Target, a PqqD family protein from an unclassified Brevibacterium: MPRKKDSSPKVHVVDTEYGQVLLNEADGAYLHLNATAALIKSRLDAGDDTDAIVRALVDEYDVDADTARRDVEAFCRALDEKGLR

Starting nanobody, numbered sequentially along the chain: QVQLVESGGGLVQAGDSLRVSCAGSGFTRGPIQMGWFRQAPGKEREFVASIDGYGNPYYADSVRGRFTISRDNAESMMYLQMNSLKPEDTAVYYCAAARSAYYISTEADEYAYWGQGTQVTVSS

Co-folded model of the target and the binder:
């Protein structure tokens, strides 16, 4: 039997017509992800690094790489602060 | 200093259309998430619609299918096209801006910048 490990709070994912809702079960923190943020989250879950995600955003949207990088980093910080990853 | 100024409110009949606009200035980064909230007399301010910096919209259930949010980043404008208006849509409509381009918040306290509001009145 494994030693008592910390119980990780569950993050619930609910798909909607226009995006996703992420909910931290432990404290009720949440984010409504738009389609772009859901794409970023999916790539993070697949193990992509920030550089790969930035390239994908630049390819799909008319955005420069520096802006995309700042936005990816800010989104990752928001996920961490709300316990959603 | 971010500044947001709404315009285009007015008095219309039920079933009419109306377009409200939000002019933004003073942003220190590229396009950020913006949204529309509304407040009817005696009620709390409620979420209406939002649009991220990349143009992806999100709508409250009560307006989906009737309202369309859009933006023009070159002109620093955001719009709300309101079709099939009902008396229940009567409210002061507020433009708001967040600090993020990538996620939707339906909670007013997640928005950092606010306009002064424009009155929309829908009579029967």
């Amino acid at each position: 039997m494994p030693r008592k490990k910390d119980s990780s709070p569950k993050v619930h994912v609910v798909d909607t017509e226009y995006g996703q809702v992420l909910l931290n079960e432990a404290d009720g923190a949440y984010l409504h992800l738009n389609a772009t943020a859901a794409l970023i989250k999916s790539r993070l879950d697949a193990g992509d690094d920030t550089d790969a995600i930035v390239r994908a955003l630049v390819d799909e949207y008319d955005v420069d790489a520096d802006t995309a990088r700042r936005d990816v980093e800010a989104f990752c910080r928001a996920l961490d602060e709300k316990g959603l990853r | 200093q971010v500044q947001l100024v709404e315009s285009g409110g007015g008095l219309v009949q039920a079933g009419d259309s109306l377009r409200v606009s939000c002019a933004g200035s003073g942003f220190t980064r590229g396009p950020i998430q913006m949204g529309w909230f509304r407040q009817a007399p005696g009620k709390e301010r409620e979420f209406v619609a939002s649009i991220d910096g990349y143009g992806n919209p999100y709508y409250a259930d009560s307006v989906r299918g009737r309202f369309t949010i859009s933006r023009d980043n070159a002109e620093s404008m955001m719009y709300l096209q309101m079709n099939s208006l009902k008396p229940e849509d009567t409210a002061v409509y507020y433009c708001a801006a967040a600090r993020s381009a990538y996620y939707i918040s339906t909670e007013a306290d997640e928005y950092a910048y606010w306009g002064q509001g424009t009155q929309v009145t829908v009579s029967s």

All structures and binding outcomes here come from computation, not from measurement.

## Design 1: Pro31Arg

Pro31 sits in CDR1 of the starting nanobody, which has no reliably modelled placement on the target. With arginine there, predicted binding is greatly improved, and this becomes the working design. Arg31 only grazes target Thr67 and Asp71. Its positive charge may suit this acidic region, though such light contact hardly explains the gain.

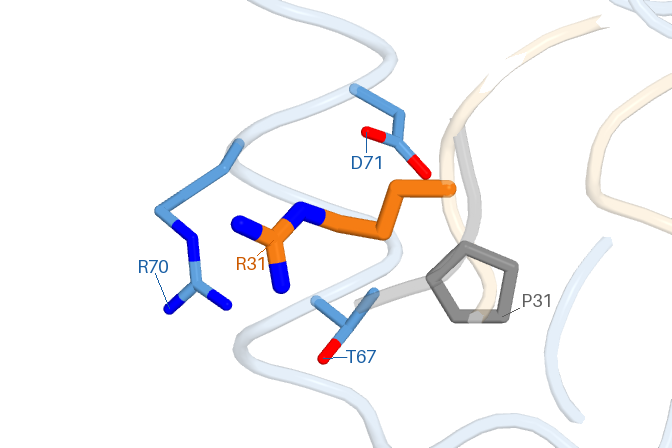
Pro31Arg near target Thr67, Arg70 and Asp71, with the old side chain gray, the new one orange and target residues blue. Throughout, dashed lines are the polar contacts of just the one model drawn; the description keeps to bonds found in a majority of the models.

## Design 2: Tyr54Phe, Tyr103Phe

In CDR2, Tyr54 lies against target Thr36, Tyr61, Val63 and Asp71 and hydrogen-bonds to Asp71. In CDR3, Tyr103 rests on target Leu31 and Leu33. Without the two hydroxyls, the design scores far below the working design and has no dependable pose. Losing the bond to Asp71 is a plausible cause, but neither replacement is tested alone.

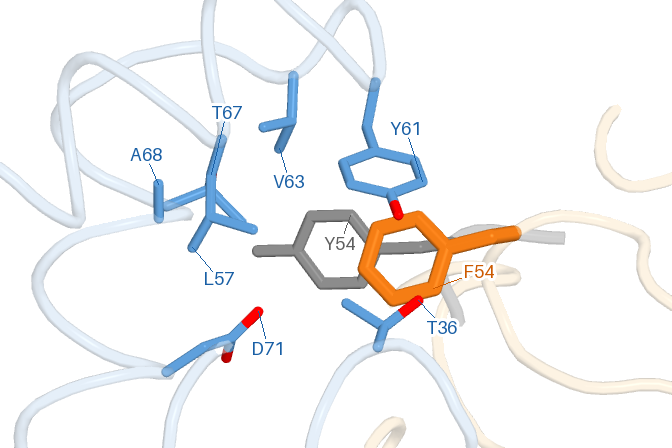
Tyr54Phe among target Thr36, Tyr61, Val63 and Asp71.

## Design 3: Tyr54Phe, Asn56Val, Tyr102Leu, Tyr103Asn

Besides Tyr54 and Tyr103, this changes Asn56, which touches target Ala35 and hydrogen-bonds to Thr36 and Tyr61. It also changes Tyr102, which bonds through its backbone to target Asn34, contacts Ala37, Ala74 and Phe75, and bonds to the Asp71 backbone. Predicted binding is sharply reduced. No clear pose remains, perhaps because aromatic surface and hydrogen bonds go together.

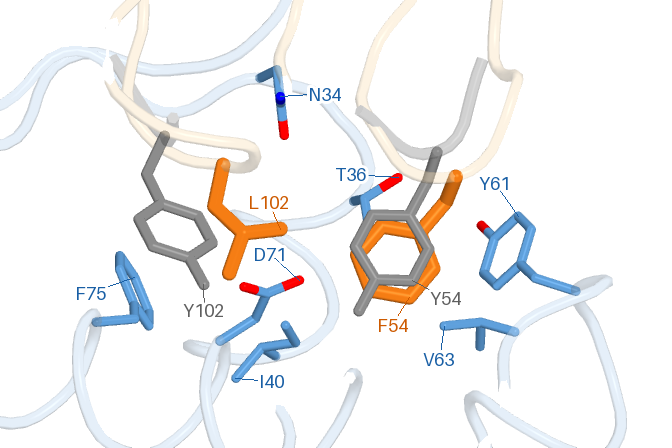
Tyr102Leu and Tyr54Phe with target Asn34, Thr36, Tyr61, Asp71 and Phe75.

## Design 4: Arg31Gln

Glutamine replaces the arginine that brushes target Thr67 and Asp71. The nanobody is predicted to bind much more weakly, and its placement becomes uncertain. Since a neutral polar residue cannot substitute, the earlier gain probably depends on arginine's charge or reach, beyond simply removing proline.

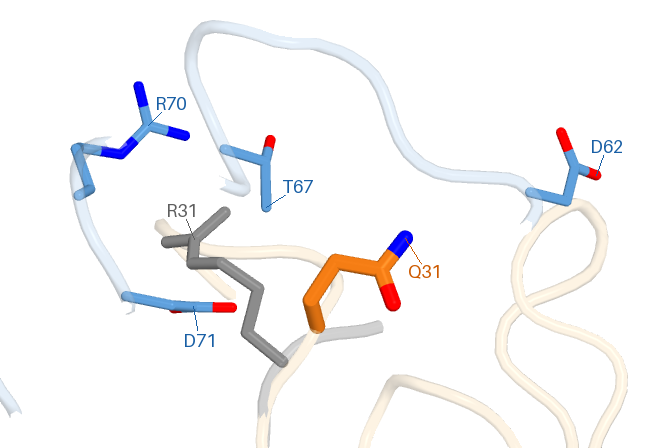
Arg31Gln near target Asp62, Thr67, Arg70 and Asp71.

## Design 5: Tyr54Arg, Tyr102Phe, Tyr103Phe, Ile104Thr

The three interface tyrosines change along with Ile104, which lies along target His32, Leu33 and Asn34 and pairs backbone to backbone with His32. This design scores far below the working design, with no trustworthy pose. Arginine may fit the Tyr54 site poorly, and threonine offers less nonpolar surface than isoleucine, but the effects cannot be separated.

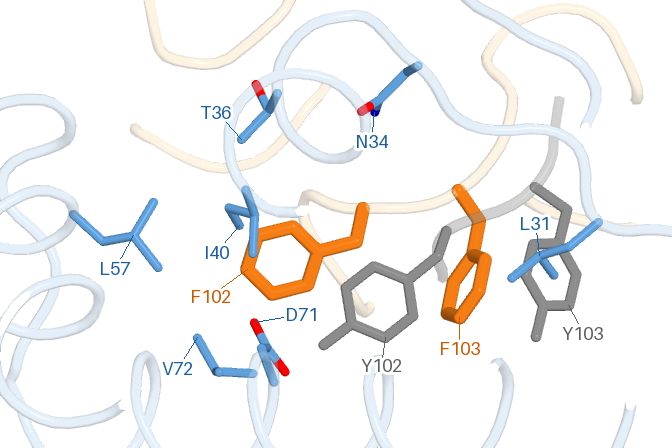
Tyr102Phe and Tyr103Phe with target Leu31, Asn34, Thr36, Ile40 and Asp71.

## Design 6: Asp52Gln, Tyr54Lys, Tyr102Leu, Tyr103Lys

Asp52 in CDR2 touches target Asn34 and hydrogen-bonds to the side chain and backbone of Thr36. It is replaced together with the same three tyrosines. Predicted binding is greatly reduced, and the model settles on no pose. Flexible, charged lysines are probably poor substitutes for rings that cover nonpolar target residues.

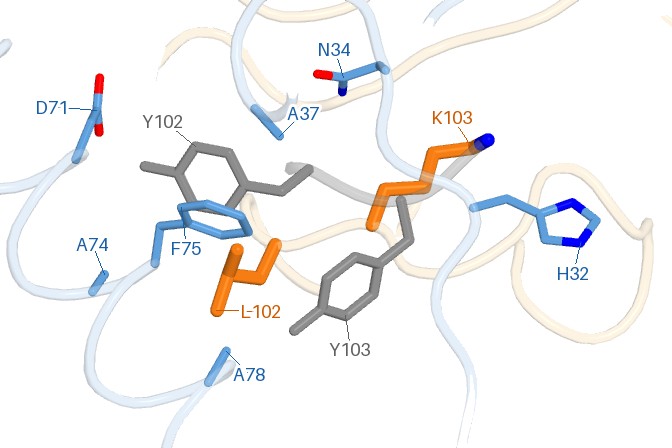
Tyr102Leu and Tyr103Lys laid onto the earlier design's pose, near target His32, Asn34, Phe75 and Ala78.

## Design 7: Gly30Arg, Ala101Pro

Gly30 in CDR1 has no stable target contact, while Ala101 in CDR3 makes a backbone hydrogen bond to target Asn34. The pair is predicted to bind better and joins the working design. Arg30 also lacks a stable contact and Pro101 keeps the bond, so contacts do not explain the gain. Proline may stiffen the loop, or the added charge may complement the acidic target.

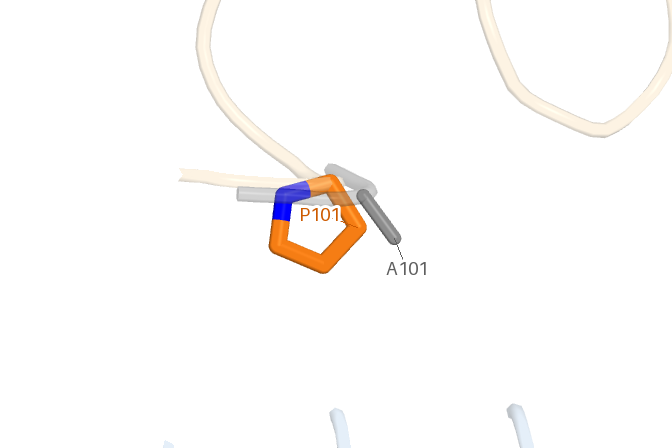
Ala101Pro, with no target residue close enough to be drawn.

## Design 8: Asp52Ser, Tyr58Val, Tyr102Phe, Tyr103Phe

At this stage Asp52 bonds to target Thr36, and Tyr58 in CDR2 leans on target Tyr18. Tyr102 contacts target Phe75 and Ala78, and Tyr103 covers Leu31 and Leu33. Predicted binding is improved, and all four replacements are carried forward.

Phe102 keeps the backbone pairing with target Asn34 and now nestles among Thr36, Ala37, Ile40, Asp71 and Phe75. Phe103 adds target Phe75 and Ala78 to its leucine contacts. Val58 still meets target Tyr18, while Ser52 only skims Asn34. Elsewhere, binder Arg29 gains a backbone bond to target Thr67.

The rings may settle better into this largely nonpolar surface without hydroxyls, although no single replacement can take the credit. Both phenylalanines appeared in design 5, so a poor combination does not rule out its parts.

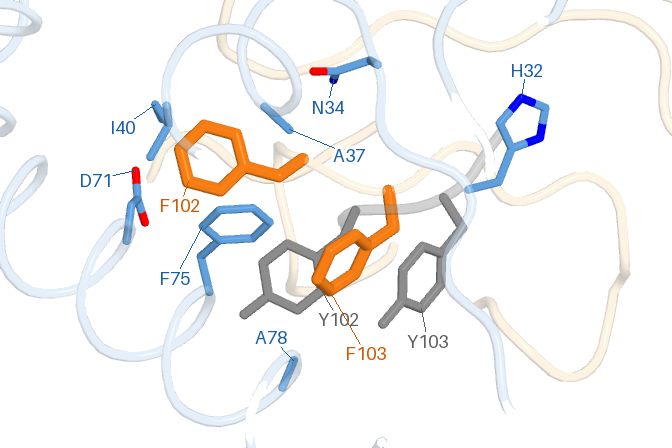
Tyr102Phe and Tyr103Phe with target Asn34, Ala37, Ile40, Phe75 and Ala78.

## Design 9: Arg29Phe, Val58Tyr

Arg29 in CDR1 makes the backbone bond to target Thr67, and Val58 touches target Tyr18. With these two replaced, the nanobody is predicted to bind far worse. Tyr58 still meets target Tyr18, but Phe29 holds no contact and CDR1 rearranges. Binder Arg30 and Arg31 form salt bridges with target Asp64 and Asp71 respectively, while Arg31 leaves target Asp62 and Val63 and approaches the like-charged Arg70. The new salt bridges apparently do not make up for the changes.

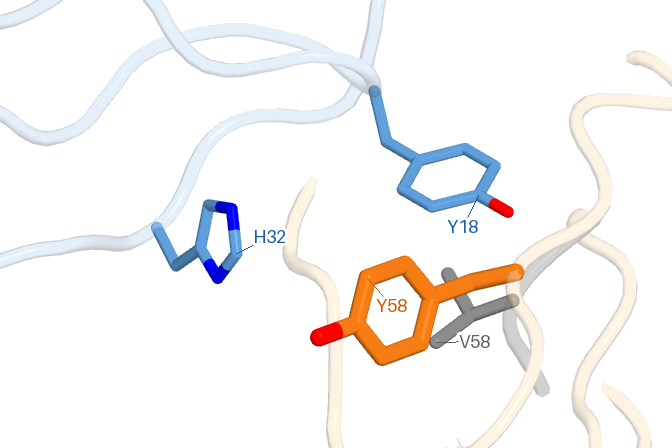
Val58Tyr beside target Tyr18 and His32.

## Design 10: Pro101Phe, Phe102Tyr

Pro101 bonds to target Asn34 and touches Asp71, while Phe102 fills the pocket around target Ala37, Ile40 and Phe75. The result scores below the working design. Phe101 takes over much of that pocket, and Tyr102 moves to target Leu31, Phe75 and Ala78. Binder Arg29 and Asn56 lose bonds to target Thr67 and Asn34 respectively, suggesting that the new arrangement disturbs the other loops.

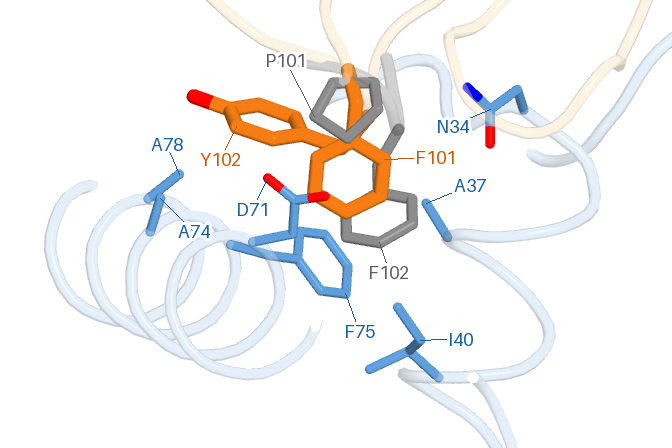
Phe102Tyr and Pro101Phe with target Ala37, Ile40, Asp71, Phe75 and Ala78.

## Design 11: Asn56Ile, Phe102Asp

Asn56 now hydrogen-bonds to target Asn34 and Thr36, and Phe102 occupies the pocket. Predicted binding is much reduced. The pose shifts, Asp102 has no lasting contact, and Ile56 touches target Ala35, Thr36 and Tyr61 without hydrogen bonds. A carboxylate is likely unwelcome in a nonpolar pocket bordered by target Asp71.

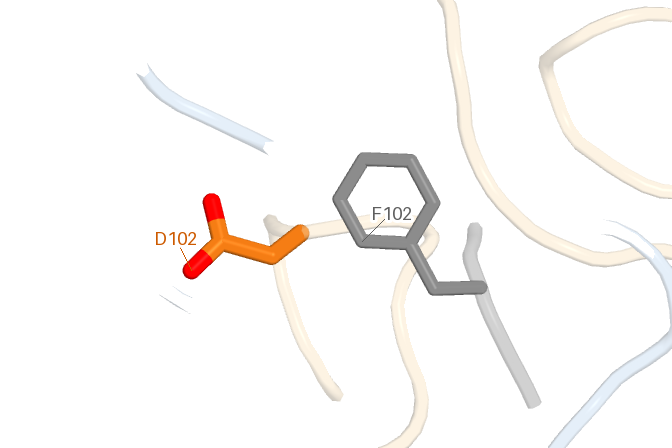
Phe102Asp with the old binder laid onto the new pose and no target residue close enough to be drawn.

## Design 12: Asn56Asp, Pro57Ile

Asn56 again changes, giving up the amide that bonds to target Asn34 and Thr36. Its neighbor Pro57 only lightly touches target Tyr18. This version is predicted to bind more tightly and becomes the working design. Asp56 sits against target Asn34 and Thr36, bonding to both the side chain and backbone of Thr36, while Ile57 remains marginal. Thr36 lies near the start of a helix, where free backbone NH groups often welcome a carboxylate. That makes Asp56 the likelier contributor.

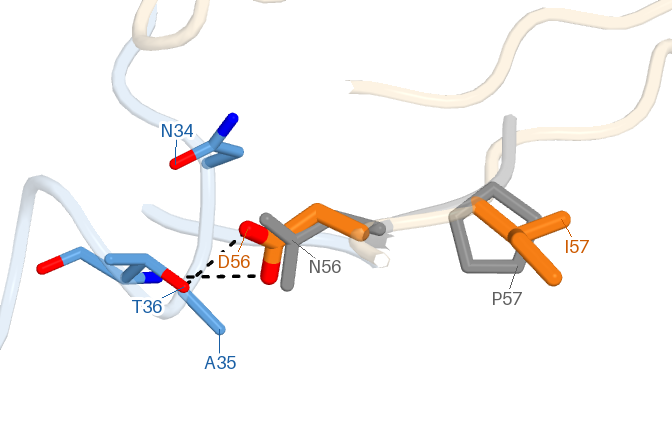
Asn56Asp and Pro57Ile beside target Asn34, Ala35 and Thr36.

## Design 13: Asp56Ser, Phe102Ser

Serines replace Asp56, the partner of target Thr36, and Phe102, the ring in the pocket. The design is predicted to bind far more weakly and has no reliable pose. Serine is probably too small to reproduce either interaction.

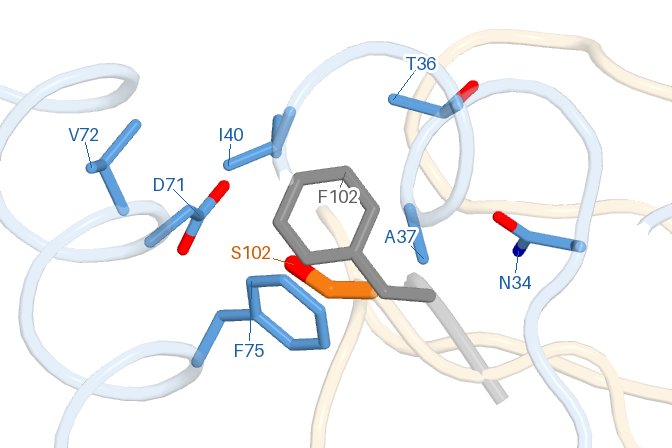
Phe102Ser with target Thr36, Ala37, Ile40, Asp71 and Phe75.

## Design 14: Ile57Val, Val58Pro, Tyr59Lys, Ile104Phe

Ile57 and Val58 touch target Tyr18, and Tyr59 bonds to it through the backbone. Ile104 contacts target Tyr18, His32, Leu33 and Asn34. Together, the replacements score far below the working design. Pro58 and Lys59 retain their contacts, but Val57 loses its light one. Phe104 keeps the backbone pairing with target His32 while no longer packing against His32 or Leu33. A poorly fitting ring or a proline-strained CDR2 could be responsible.

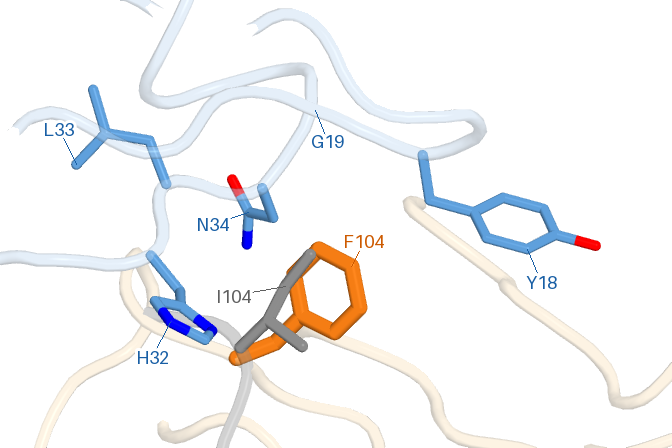
Ile104Phe with target Tyr18, Gly19, His32, Leu33 and Asn34.

## Design 15: Tyr59Ser

Here Tyr59, whose backbone bonds to target Tyr18, changes alone. Predicted binding is essentially unchanged, and the working design keeps tyrosine. Ser59 makes the same bond, so the ring appears dispensable.

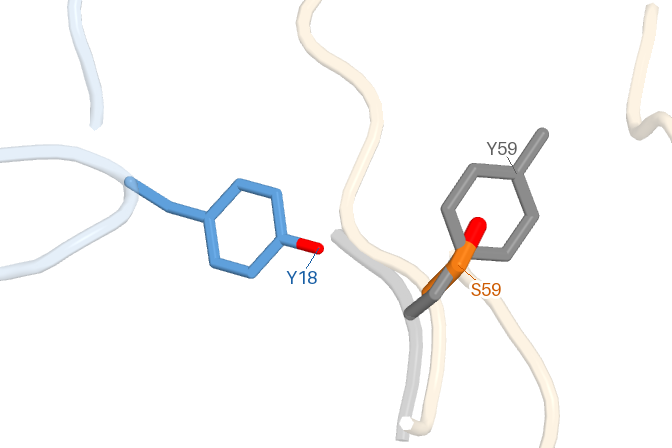
Tyr59Ser beside target Tyr18.

## Design 16: Arg31Pro, Asp56Asn

Arg31 now bonds to the backbone of target Asp62 and rests on Val63 and Thr67, while Asp56 holds target Thr36. Restoring both starting residues gives a design predicted to bind worse. Pro31 has no persistent contact, and Asn56 bonds to target Asn34 and Thr36 but misses the Thr36 backbone. Both losses probably contribute.

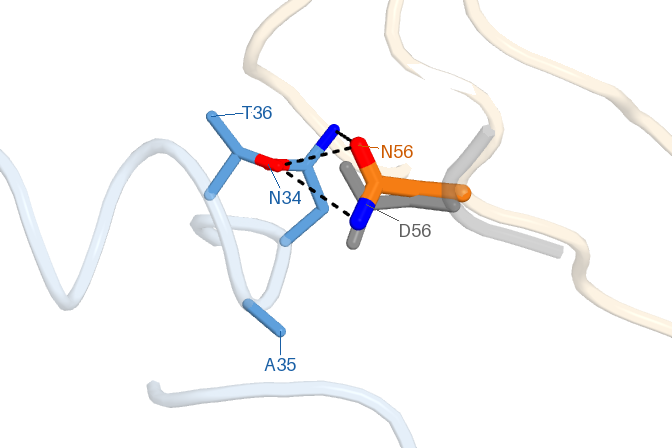
Asp56Asn beside target Asn34, Ala35 and Thr36.

## Design 17: Arg31Ser, Asp56Tyr

The same two residues, facing target Asp62 and Thr36 respectively, become serine and tyrosine. Predicted binding is greatly reduced. Ser31 bonds to target Asp71, and binder Arg29 gains a salt bridge there too. Tyr56 lies against target Asn34 and Ala35 with no bond to Thr36. The new contacts seem a poor exchange for the old ones.

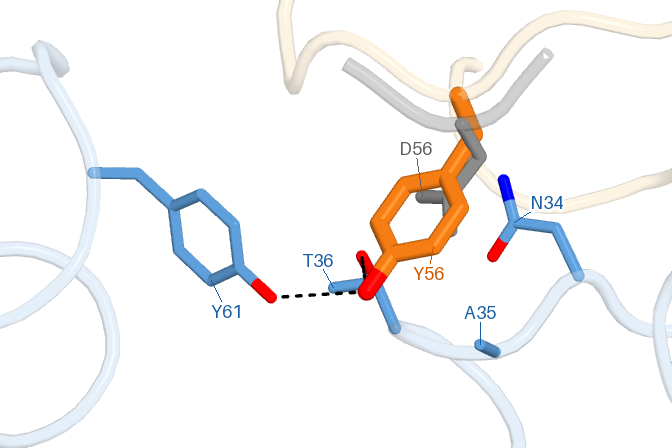
Asp56Tyr with target Asn34, Ala35, Thr36 and Tyr61.

## Design 18: Phe102Gln

Only Phe102 changes, the residue that pairs with target Asn34 and fills the pocket. The design scores far below the working design. Gln102 touches just target Asp71, the backbone pairing is gone, and binder Asp56 loses its bond to the Thr36 backbone. The ring thus appears to support neighboring hydrogen bonds as well as bury nonpolar surface.

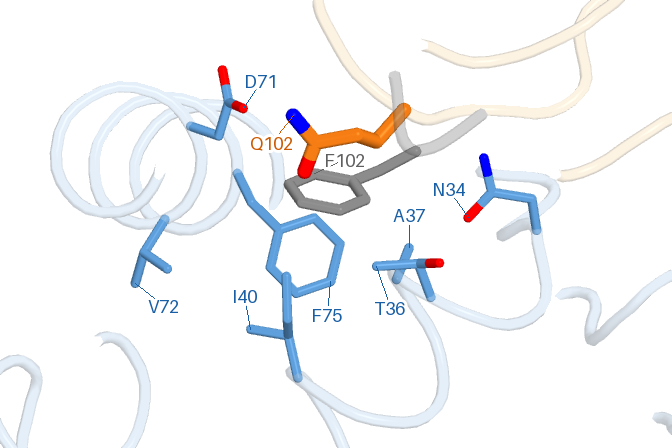
Phe102Gln with target Asn34, Ala37, Ile40, Asp71 and Phe75.

## Design 19: Asp56Arg

Arginine replaces the aspartate bonded to target Thr36. The nanobody is predicted to bind much worse, and no convincing pose is found. A long, positive side chain likely suits neither the space nor the hydrogen-bond donors at this helix end.

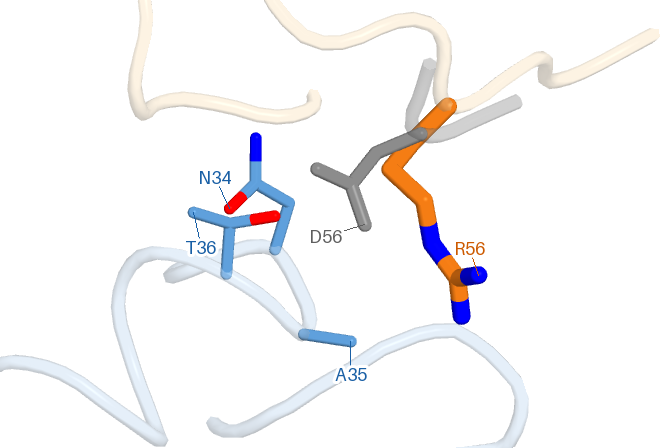
Asp56Arg beside target Asn34, Ala35 and Thr36.

## What the predictions favor

Design 12 is the best overall, with a confidently modelled interface and predicted binding far above the start. It carries Gly30Arg, Pro31Arg, Asp52Ser, Asn56Asp, Pro57Ile, Tyr58Val, Ala101Pro, Tyr102Phe and Tyr103Phe.

Its sequence: QVQLVESGGGLVQAGDSLRVSCAGSGFTRRRIQMGWFRQAPGKEREFVASISGYGDIVYADSVRGRFTISRDNAESMMYLQMNSLKPEDTAVYYCAAARSPFFISTEADEYAYWGQGTQVTVSS

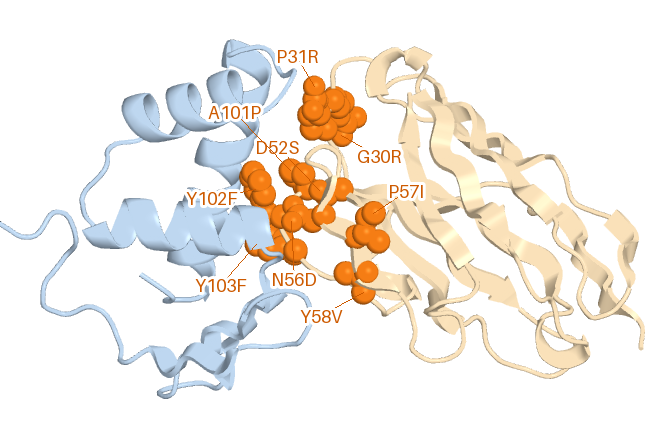
The final complex, with the target pale blue, the binder pale orange and side chains that differ from the start as orange spheres.

In CDR3, the predictions favor phenylalanine at 102 for the pocket around target Ala37, Ile40 and Phe75. The best design adds Phe103 over target Leu31, Leu33, Phe75 and Ala78, and Ile104 along His32 to Asn34. Pro101 precedes this stretch, whose backbone bonds to target His32 and Asn34.

In CDR2, they favor a short hydrogen-bond acceptor at 56, apparently best supplied by aspartate, facing target Thr36. Tyr54 is worth keeping for its packing and its bond to target Asp71, though it is only ever replaced in combinations. Position 59 tolerates serine. In CDR1, arginine is favored at 31, near target Asp62, Val63 and Thr67, and more tentatively at 29.

The predictions argue against small or strongly polar residues in place of Phe102, bulky or positive ones at 56, and removing Arg31. They also warn against judging a design by new salt bridges alone, since these can appear while predicted binding falls sharply.